Side-chain swaps in an antibody Fv against ferredoxin

The target was ferredoxin from Tremblaya princeps, or possibly one domain of it: MAHIVTEGCINCKYTCCVSVCPTDCFREGPNFLAIDQSECVDCSMCARECPAGAVHPESAAPIGSCHFARINMELAMLWPAVRARRDRLRCADRWRSVRRKLHLLRI

The starting Fv, with heavy and light chains each numbered sequentially, was: VH: EVQLVESGGGLVQPGGSLRLSCAASGFTSSNGFMHWVRQAPGKGLEWVAYINLKRGKTYYADSVKGRFTISADTSKNTAYLQMNSLRAEDTAVYYCARSSPSPSIPKSEWLGPFYWGQGTLVTVSS VL: DIQMTQSPSSLSASVGDRVTITCRASQSVYNRLAWYQQKPGKAPKLLIYSASTLQSGVPSRFSGSRSGTDFTLTISSLQPEDFATYYCQQDGFHPLTFGQGTKVEIK

Modelled complex:
């Protein structure tokens, strides 16, 4: 199993999780981070770092988030690696607690 | 056969420096994590640091951060621990340890130690 | 930091006894827990990883289980070579932390 990034990350991209990943398995899109599950060692170091609470082990992901396992897998094949923390998106704090953001995900 | 051999331990004065080495052999992959774990006399185990062998990424226990540096030379299958500003509480047997080599599994699901060396004693005393 | 609390600190048992050692994490570490055996003057030896997975070459009398933040190492029938100190360790969060150890002695 691996960790996945769920809906909470959309339009936030705090990137606090990136610096603690032992394998640098995060991949960066325009408004979301995805995990390359083939490189994830399924530790939990990234999960407590996300201010939006968006990173979870797949087995403990929030109800209704199961489709994010596939989303992470597909987007991680498209997006470049990110190995260092970056500035959050400008409106991250406004979007932090907003639900039902999947339609906003940018490829 | 998997083997880890530590060297470089000894007696050193407070404030001094010492460099430990860990020679690894028998691993089929250069990927994985190399750890240092210490055990003070009569005490339990304390994790010190690890390095991701593929990417060079490192993490340290707070008790040693800023004073100790873990490094690796993958061409020599050797990891190092540079210990500076040593204190009496750093006195311990220092073990190197390695995560699984994973030759039949493409990725290890376990970060922590699988294989351990026999340890090298570091004594910090006046 | 995640505290790993083992109980008991020591125990005395006879060959053939069923021995149970407990490790409690101060917060959830999911399944990111290992058990090690250490004999005097020797390096630790891995017994169990991922809470319940037996390492290759370890006798089947050893088993591990998880209930929430409580983890248990069980030796179903103690053998003379099992008298040692046992440690748990979590690798789910930085810093990696060990329990304080449980010494198993001959009665």
């Amino acid at each position: 199993m691996a960790h996945i990034v769920t809906e909470g990350c959309i339009n936030c991209k705090y990137t606090c999780c990136v610096s603690v990943c032992p394998t640098d398995c995060f991949r960066e899109g325009p408004n979301f981070l995805a995990i390359d599950q083939s490189e994830c060692v399924d530790c939990s170091m990234c999960a407590r770092e996300c201010p939006a609470g968006a990173v979870h082990p797949e087995s403990a992901a929030p109800i209704g988030s199961c489709h994010f396992a596939r989303i992470n897998m597909e987007l991680a094949m498209l997006w470049p690696a990110v190995r260092a923390r970056r500035d959050r998106l400008r409106c991250a704090d406004r979007w932090r607690s907003v639900r039902r953001k999947l339609h906003l995900l940018r490829i | 056969e998997v083997q880890l051999v530590e060297s470089g331990g000894g007696l050193v004065q407070p404030g001094g420096s010492l460099r430990l080495s860990c020679a690894a052999s028998g691993f089929t992959s250069s990927n994985g994590f190399m750890h240092w774990v210490r055990q003070a006399p009569g005490k339990g185990l304390e994790w010190v640091a690890y390095i991701n062998l593929k990417r060079g990424k490192t993490y340290y226990a707070d008790s040693v951060k800023g004073r100790f540096t873990i490094s690796a030379d993958t061409s020599k299958n050797t990891a190092y621990l540079q210990m500076n500003s040593l204190r009496a509480e750093d006195t311990a047997v220092y073990y190197c340890a390695r995560s699984s080599p994973s030759p039949s599994i493409p990725k290890s699901e376990w970060l922590g130690p699988f294989y351990w060396g026999q340890g090298t004693l570091v004594t910090v005393s006046s | 930091d995640i505290q790993m609390t083992q109980s008991p600190s020591s125990l005395s048992a006879s060959v053939g006894d069923r021995v149970t050692i407990t490790c409690r994490a101060s917060q959830s570490v999911y399944n990111r827990l290992a058990w090690y055996q250490q004999k005097p003057g020797k390096a630790p030896k891995l017994l169990i990883y991922s809470a319940s997975t037996l390492q290759s070459g370890v006798p089947s009398r050893f088993s591990g289980s998880r209930s929430g933040t409580d983890f248990t190492l069980t030796i179903s029938s103690l053998q003379p070579e099992d008298f040692a100190t046992y440690y748990c360790q979590q690798d789910g969060f930085h810093p990696l932390t060990f329990g304080q150890g449980t010494k198993v002695e001959i009665k």

All structures here were computed, not measured, so read every effect on binding as a prediction.

The first mutant swapped light Gly92 to Trp and light Phe93 to Ser. The glycine had made backbone hydrogen bonds with target Ser44 and Met45, and the phenylalanine had rested against Ser44 and Arg48. Should the binder carry both swaps, its affinity was predicted to fall far below that of the incumbent, the best design so far. No reliable complex emerged, though a bulky ring may have crowded the close backbone approach.

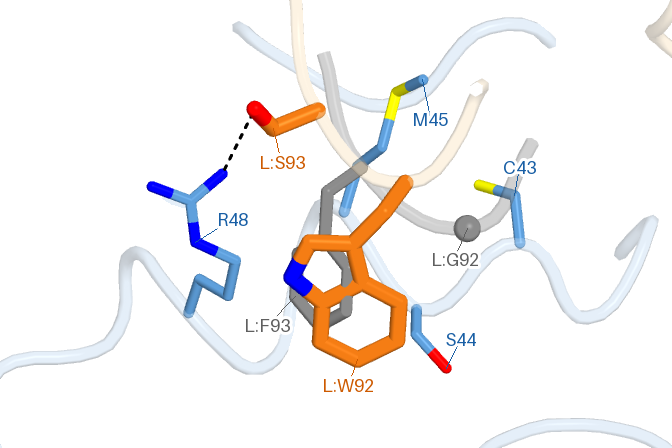
Light Gly92 to Trp and Phe93 to Ser near target Ser44, Met45 and Arg48, with old side chains gray, new ones orange and target residues blue. Here and below, any dashes link polar atoms that lie close in one sampled model; a bond that most other predictions lack is treated as absent in the text.

Next came heavy Arg55 to Val and light Arg32 to Tyr. Heavy Arg55 had hydrogen-bonded to the backbone of target Thr23 and formed a salt bridge with Glu39, while light Arg32 had bonded to the backbone of target Val41 and Asp42. With these swaps introduced, predicted affinity fell steeply. The model could not place the mutant, so the cost of losing either arginine was unclear.

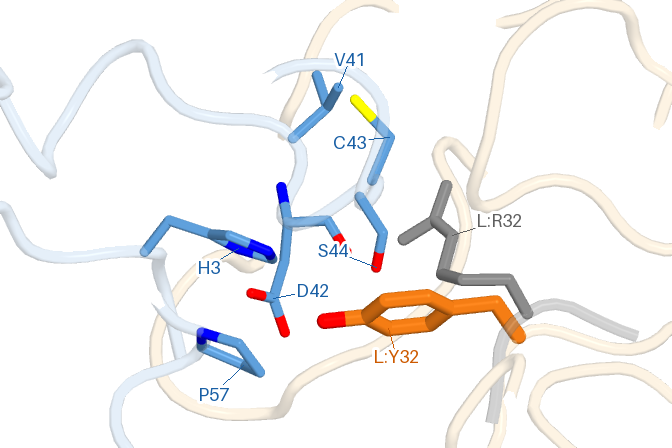
Light Arg32 to Tyr, laid onto the incumbent's pose, near target Val41, Asp42 and Cys43.

Heavy Tyr59 to Arg was combined with heavy Glu109 to Gln and light Phe93 to Thr. The tyrosine had hydrogen-bonded to the backbone of target Ser19 and Val20, the glutamate had grazed Val41, and the phenylalanine had lain against Ser44 and Arg48. By prediction, this mutant should bind less tightly than the incumbent. Its pose was uncertain, but losing two aromatic contacts was a possible cause.

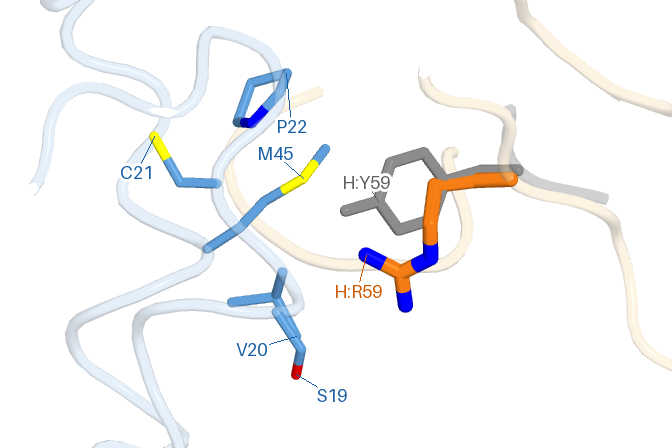
Heavy Tyr59 to Arg near target Ser19, Val20 and Cys21.

Three swaps in light CDR3 followed: Asp91 to Thr, Gly92 to Tyr and His94 to Asp. The aspartate had brushed target Cys43 and Met45, the glycine had bonded to the backbone of Ser44 and Met45, and the histidine had leaned on Met45. By the model's reckoning, this was a much weaker binder, with no dependable pose. Crowding at 92 or a charge beside the nonpolar methionine could have been responsible.

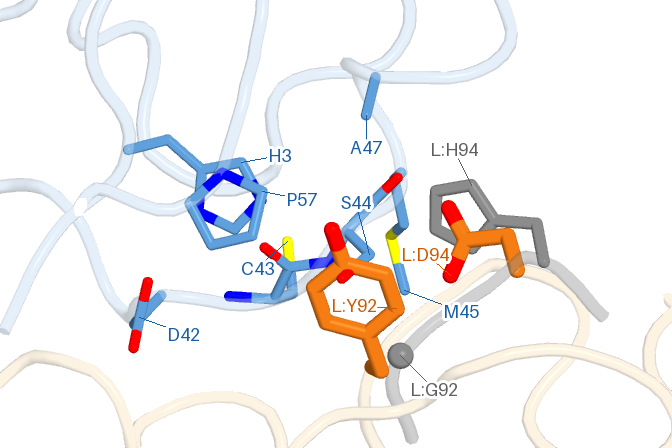
Light Gly92 to Tyr and His94 to Asp, laid onto the incumbent's pose, near target Cys43, Ser44 and Met45.

In heavy CDR2, Arg55 to Tyr was paired with Lys57 to Trp. The arginine had bridged to target Glu39, and the lysine had bridged to Asp24 while bonding to the backbone of Val18, Ser19 and Cys21. The modelled interface was plausibly far less stable, and no convincing pose was found. Rings probably could not replace flexible cations among these oxygen atoms.

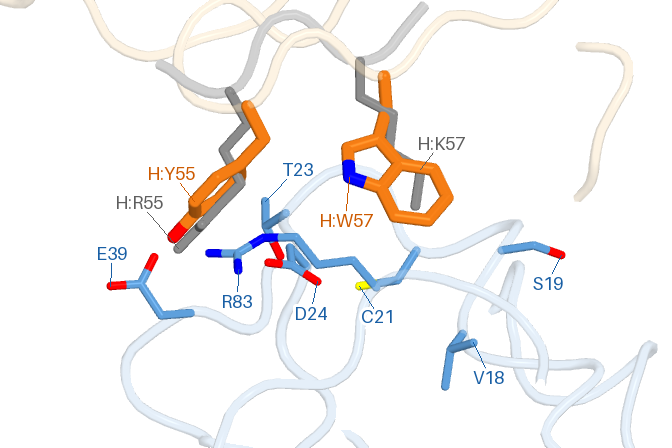
Heavy Arg55 to Tyr and Lys57 to Trp near target Val18, Ser19, Asp24 and Glu39.

Another mutant joined heavy Phe33 to Leu with light Asp91 to Ser. The phenylalanine had sat against target Pro22, and the aspartate had only skimmed Cys43 and Met45. The predicted outcome, relative to the incumbent, was a large loss. Without a trustworthy pose the cause stayed open, although aromatic rings generally stack well on proline.

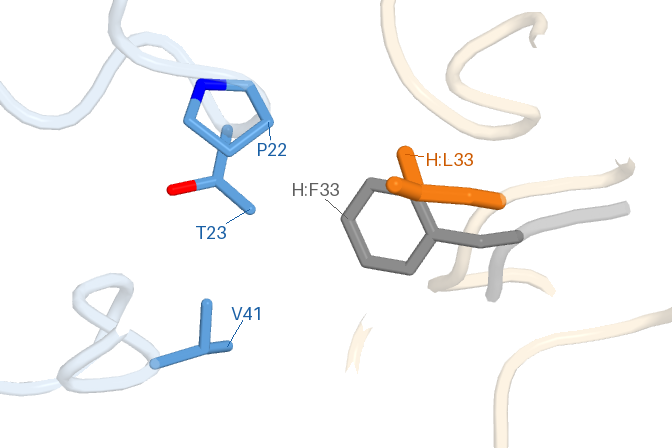
Heavy Phe33 to Leu near target Pro22, Thr23 and Val41.

Heavy Arg55 to Glu came with heavy Ser108 to Ile and light His94 to Trp. The arginine had paired with target Glu39 but lain near the like charges of Arg27 and Arg83. The serine had grazed Val41, and the histidine had touched Met45. Should the binder carry all three, its affinity was expected to hold about steady, so the incumbent stayed. Heavy Glu55 bridged to target Arg83 but approached acidic Asp24 and Glu39, trading one repulsion for another. Light Trp94 covered target Val20, Pro22 and Met45 and bonded to the Val20 backbone, perhaps offsetting losses elsewhere.

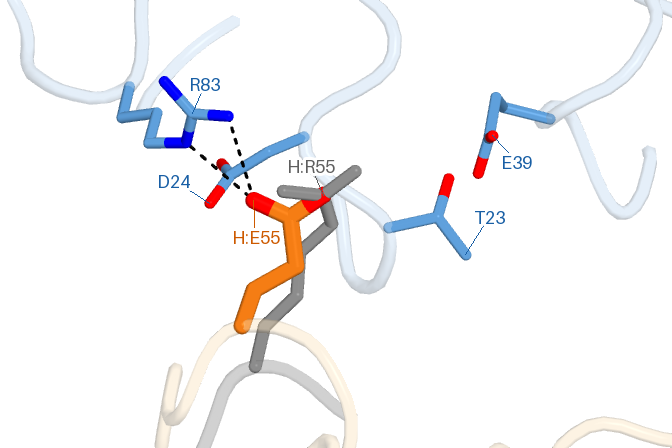
Heavy Arg55 to Glu near target Asp24, Glu39 and Arg83.

The next swaps were heavy Lys57 to Arg and light Tyr30 to Glu. The lysine had engaged target Asp24 and the backbone of Val18, Ser19 and Cys21, and the tyrosine had rested on Ser44 and Pro57. With the pair introduced, computed affinity rose, and this mutant became the incumbent. Heavy Arg57 kept the Asp24 salt bridge, lay against target Pro22 and bonded to the backbone of Val18, Ser19 and Arg83. Light Glu30 hydrogen-bonded to target Ser44. Arginine's broad guanidinium group may have spanned more acceptors, though either swap could have supplied the gain.

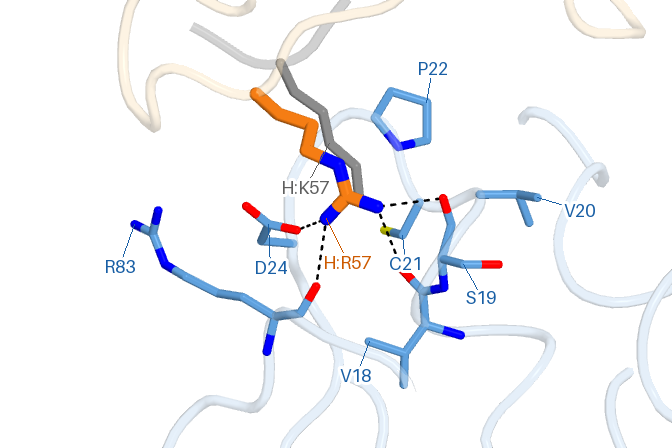
Heavy Lys57 to Arg near target Val18, Ser19, Pro22, Asp24 and Arg83.

Heavy Phe114 to His was then tried with light Gly92 to Arg and light His94 to Trp. The phenylalanine had had no steady target contact, the glycine's backbone had bonded to target Arg48, and the histidine had touched Met45. The model indicated that this mutant should bind more tightly, and all three swaps were carried forward. Light Arg92 bonded to the backbone of target Ser44 and Ala47 despite the nearby charge of Arg48. Light Trp94 again spread over target Val20, Pro22 and Met45 and bonded to Val20, while heavy His114 made no lasting contact. The light swaps probably helped by adding backbone bonds and burying nonpolar surface.

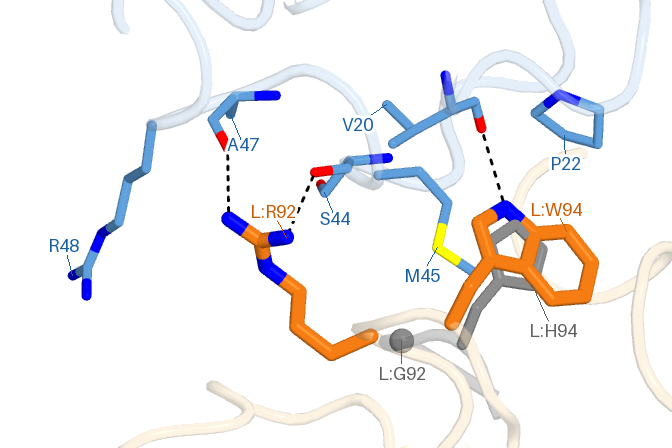
Light Gly92 to Arg and His94 to Trp near target Val20, Pro22, Ser44, Met45 and Ala47.

The following mutant carried heavy Pro106 to Ser, light Arg92 to Ser and light Trp94 to Gln. The proline had lacked a steady partner, the arginine had held target Ser44 and Ala47, and the tryptophan had covered Val20, Pro22 and Met45. By the model's reckoning, it was a weaker binder. Heavy Ser106 brushed target Met1, and light Ser92 bonded to target Arg48 instead. Light Gln94 kept the Val20 hydrogen bond but lay only against Met45, suggesting that the bond alone could not replace the ring.

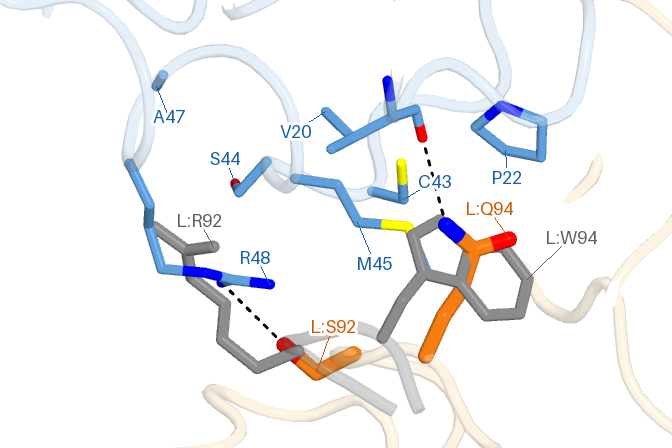
Light Arg92 to Ser and Trp94 to Gln near target Val20, Pro22, Met45 and Arg48.

Heavy Arg57 to Lys was combined with heavy Lys107 to Pro and light Arg92 to Tyr. These residues had bonded to the target backbone at Val18, Cys21 and Arg83, at Cys40, and at Ser44 and Ala47, respectively. The predicted interface was plausibly much less stable. Heavy Lys57 kept the bridge to target Asp24 but missed Cys21, heavy Pro107 could not bond to Cys40, and light Tyr92 lay against Ser44 and Arg48 without arginine's bonds. Shedding donors at three sites probably added up.

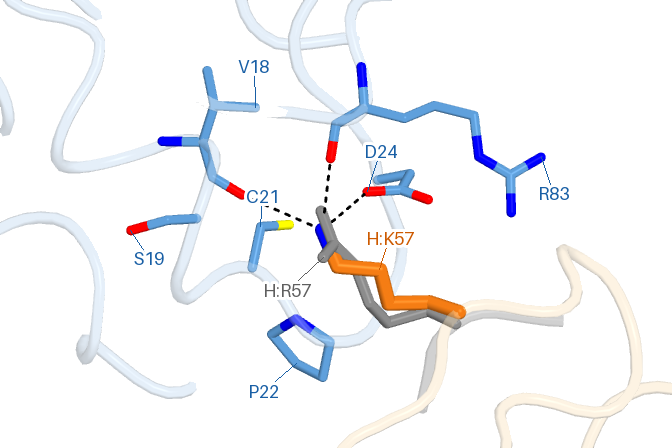
Heavy Arg57 to Lys near target Val18, Cys21, Asp24 and Arg83.

Heavy Tyr50 to Asp was paired with heavy Lys54 to Arg. The tyrosine had pressed on target Pro22 and bonded to its backbone, and the lysine had bridged to Glu39. The computed outcome against the incumbent was a large loss, with no credible pose. Since arginine preserved the charge, replacing a ring with an acid beside the proline seemed the likelier cause.

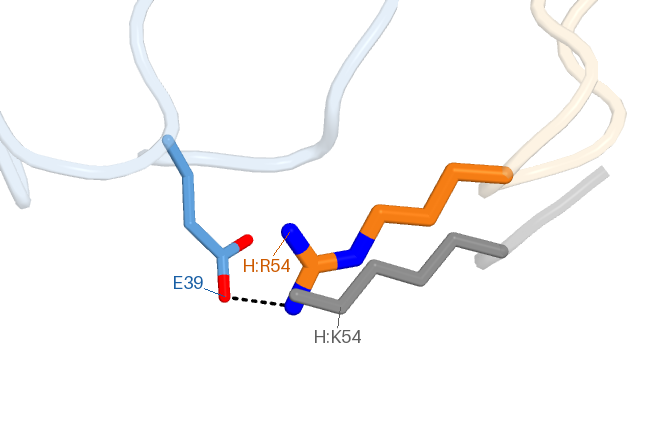
Heavy Lys54 to Arg near target Glu39.

Then came heavy Leu111 to Gln and light Arg92 to Leu. The leucine had touched target Pro22, and the arginine had bonded to Ser44 and Ala47. Should the binder carry these, its affinity was predicted to drop sharply. The model settled on no pose, but putting a polar group at a nonpolar contact and removing a donor could both have hurt.

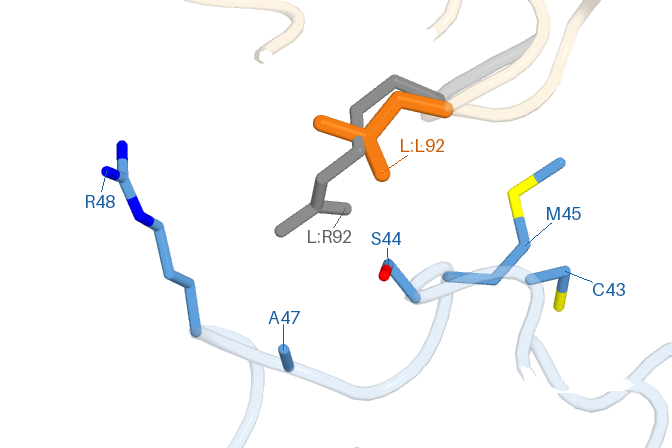
Light Arg92 to Leu, laid onto the incumbent's pose, near target Ser44, Ala47 and Arg48.

Heavy Ser99 to Gly was tried with light Ser28 to Glu. The heavy serine had had no steady target contact, and the light one had grazed target Arg48. With both introduced, predicted affinity rose, giving a new incumbent. Neither gained a contact, and heavy Asn52 lost a bond to target Pro22, so contacts did not explain the result. Longer-range attraction to Arg48 or altered loop flexibility might have contributed.

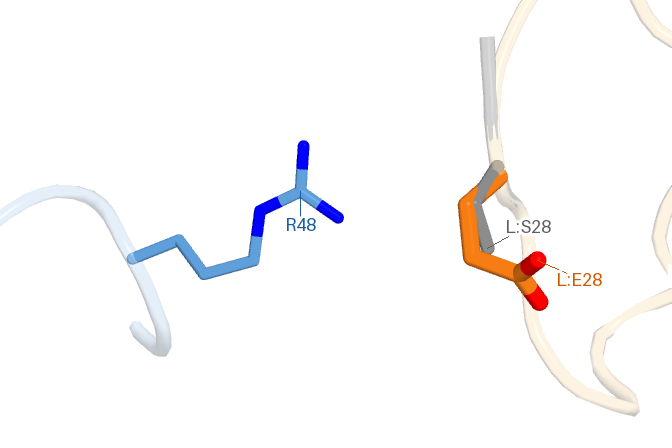
Light Ser28 to Glu near target Arg48.

Heavy Ser102 to Asp accompanied light Trp94 to Met. The serine had lacked a steady partner, whereas the tryptophan had spanned target Val20, Pro22 and Met45. By prediction, this mutant should bind far less tightly. Heavy Asp102 also found no partner, and light Met94 touched only target Met45, losing the Val20 bond. Nonpolar character alone apparently did not suffice, though the added charge could have shared the blame.

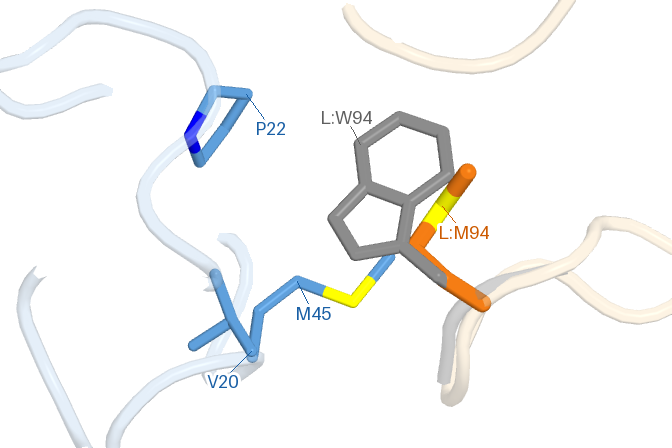
Light Trp94 to Met near target Val20, Pro22 and Met45.

Three heavy swaps came together: Lys54 to Tyr, Tyr59 to Phe and Leu111 to Phe. The lysine had bridged to target Glu39, the tyrosine had bonded to the backbone of Ser19, Val20 and Cys21, and the leucine had met Pro22. The model reckoned this a much weaker binder. Heavy Tyr54 lost steady contact, and heavy Phe59 stayed against the same residues without a hydroxyl to bond them. Heavy Phe111 reached target Met45 too, but this apparently could not repay the lost polar contacts.

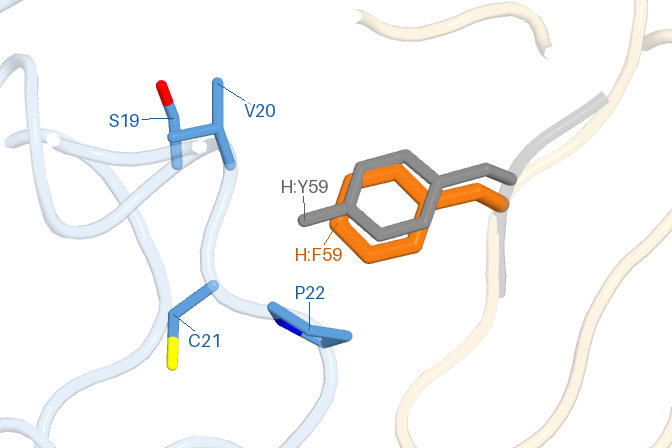
Heavy Tyr59 to Phe near target Ser19, Val20 and Cys21.

Heavy Arg57 to Ile was paired with heavy Ser108 to Arg. The arginine had bound target Asp24 and the backbone of Val18, Cys21 and Arg83, and the serine had touched Asp42. The modelled interface was plausibly less stable. Heavy Ile57 still met target Pro22 and Asp24 but made no polar bonds. Heavy Arg55 shifted its salt bridge from target Glu39 to Asp24, and heavy Arg108 added a backbone bond with Val41, which seemingly compensated only in part.

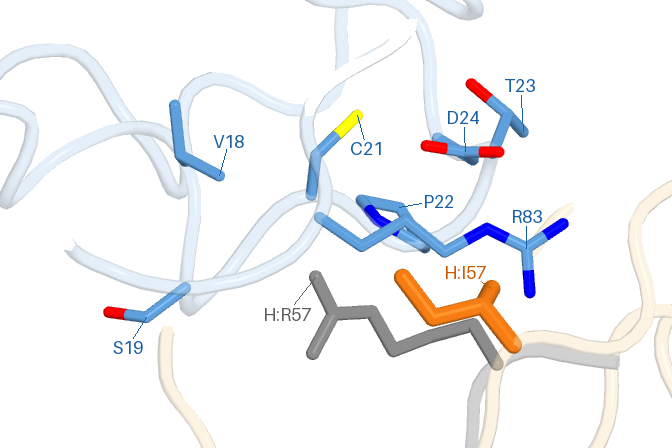
Heavy Arg57 to Ile near target Val18, Cys21, Pro22, Asp24 and Arg83.

The best design therefore carried heavy Lys57 to Arg, Ser99 to Gly and Phe114 to His, with light Ser28 to Glu, Tyr30 to Glu, Gly92 to Arg and His94 to Trp. It was predicted to bind far better than the start, with a confidently modelled interface.

Its sequence was: VH: EVQLVESGGGLVQPGGSLRLSCAASGFTSSNGFMHWVRQAPGKGLEWVAYINLKRGRTYYADSVKGRFTISADTSKNTAYLQMNSLRAEDTAVYYCARGSPSPSIPKSEWLGPHYWGQGTLVTVSS VL: DIQMTQSPSSLSASVGDRVTITCRASQEVENRLAWYQQKPGKAPKLLIYSASTLQSGVPSRFSGSRSGTDFTLTISSLQPEDFATYYCQQDRFWPLTFGQGTKVEIK

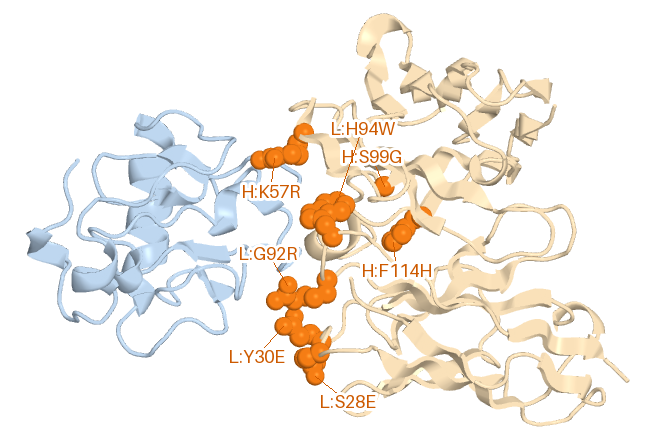
The whole final complex, with the target pale blue, the binder pale orange and side chains that differ from the start as orange spheres.

No swap was tested alone, but together the predictions favored hydrogen-bond donors aimed at the target's exposed backbone: arginine at heavy 57, which also paired with target Asp24, tyrosine at heavy 59 for Ser19 to Cys21, lysine at heavy 107 for Cys40, and arginine at light 92 for Ser44 and Ala47. They favored covering target Val20, Pro22 and Met45 with tryptophan at light 94, supported by heavy Tyr50 and Leu111 on the proline and heavy Phe33 nearby. Heavy Lys54 and Arg55 supplied positive charge for target Glu39, although glutamate at 55 was tolerated in one combination. The predictions argued against aromatics or leucine at light 92, smaller side chains at light 94, polar replacements against target Pro22, and trading the donors at heavy 57, 59 or 107 for nonpolar contact alone.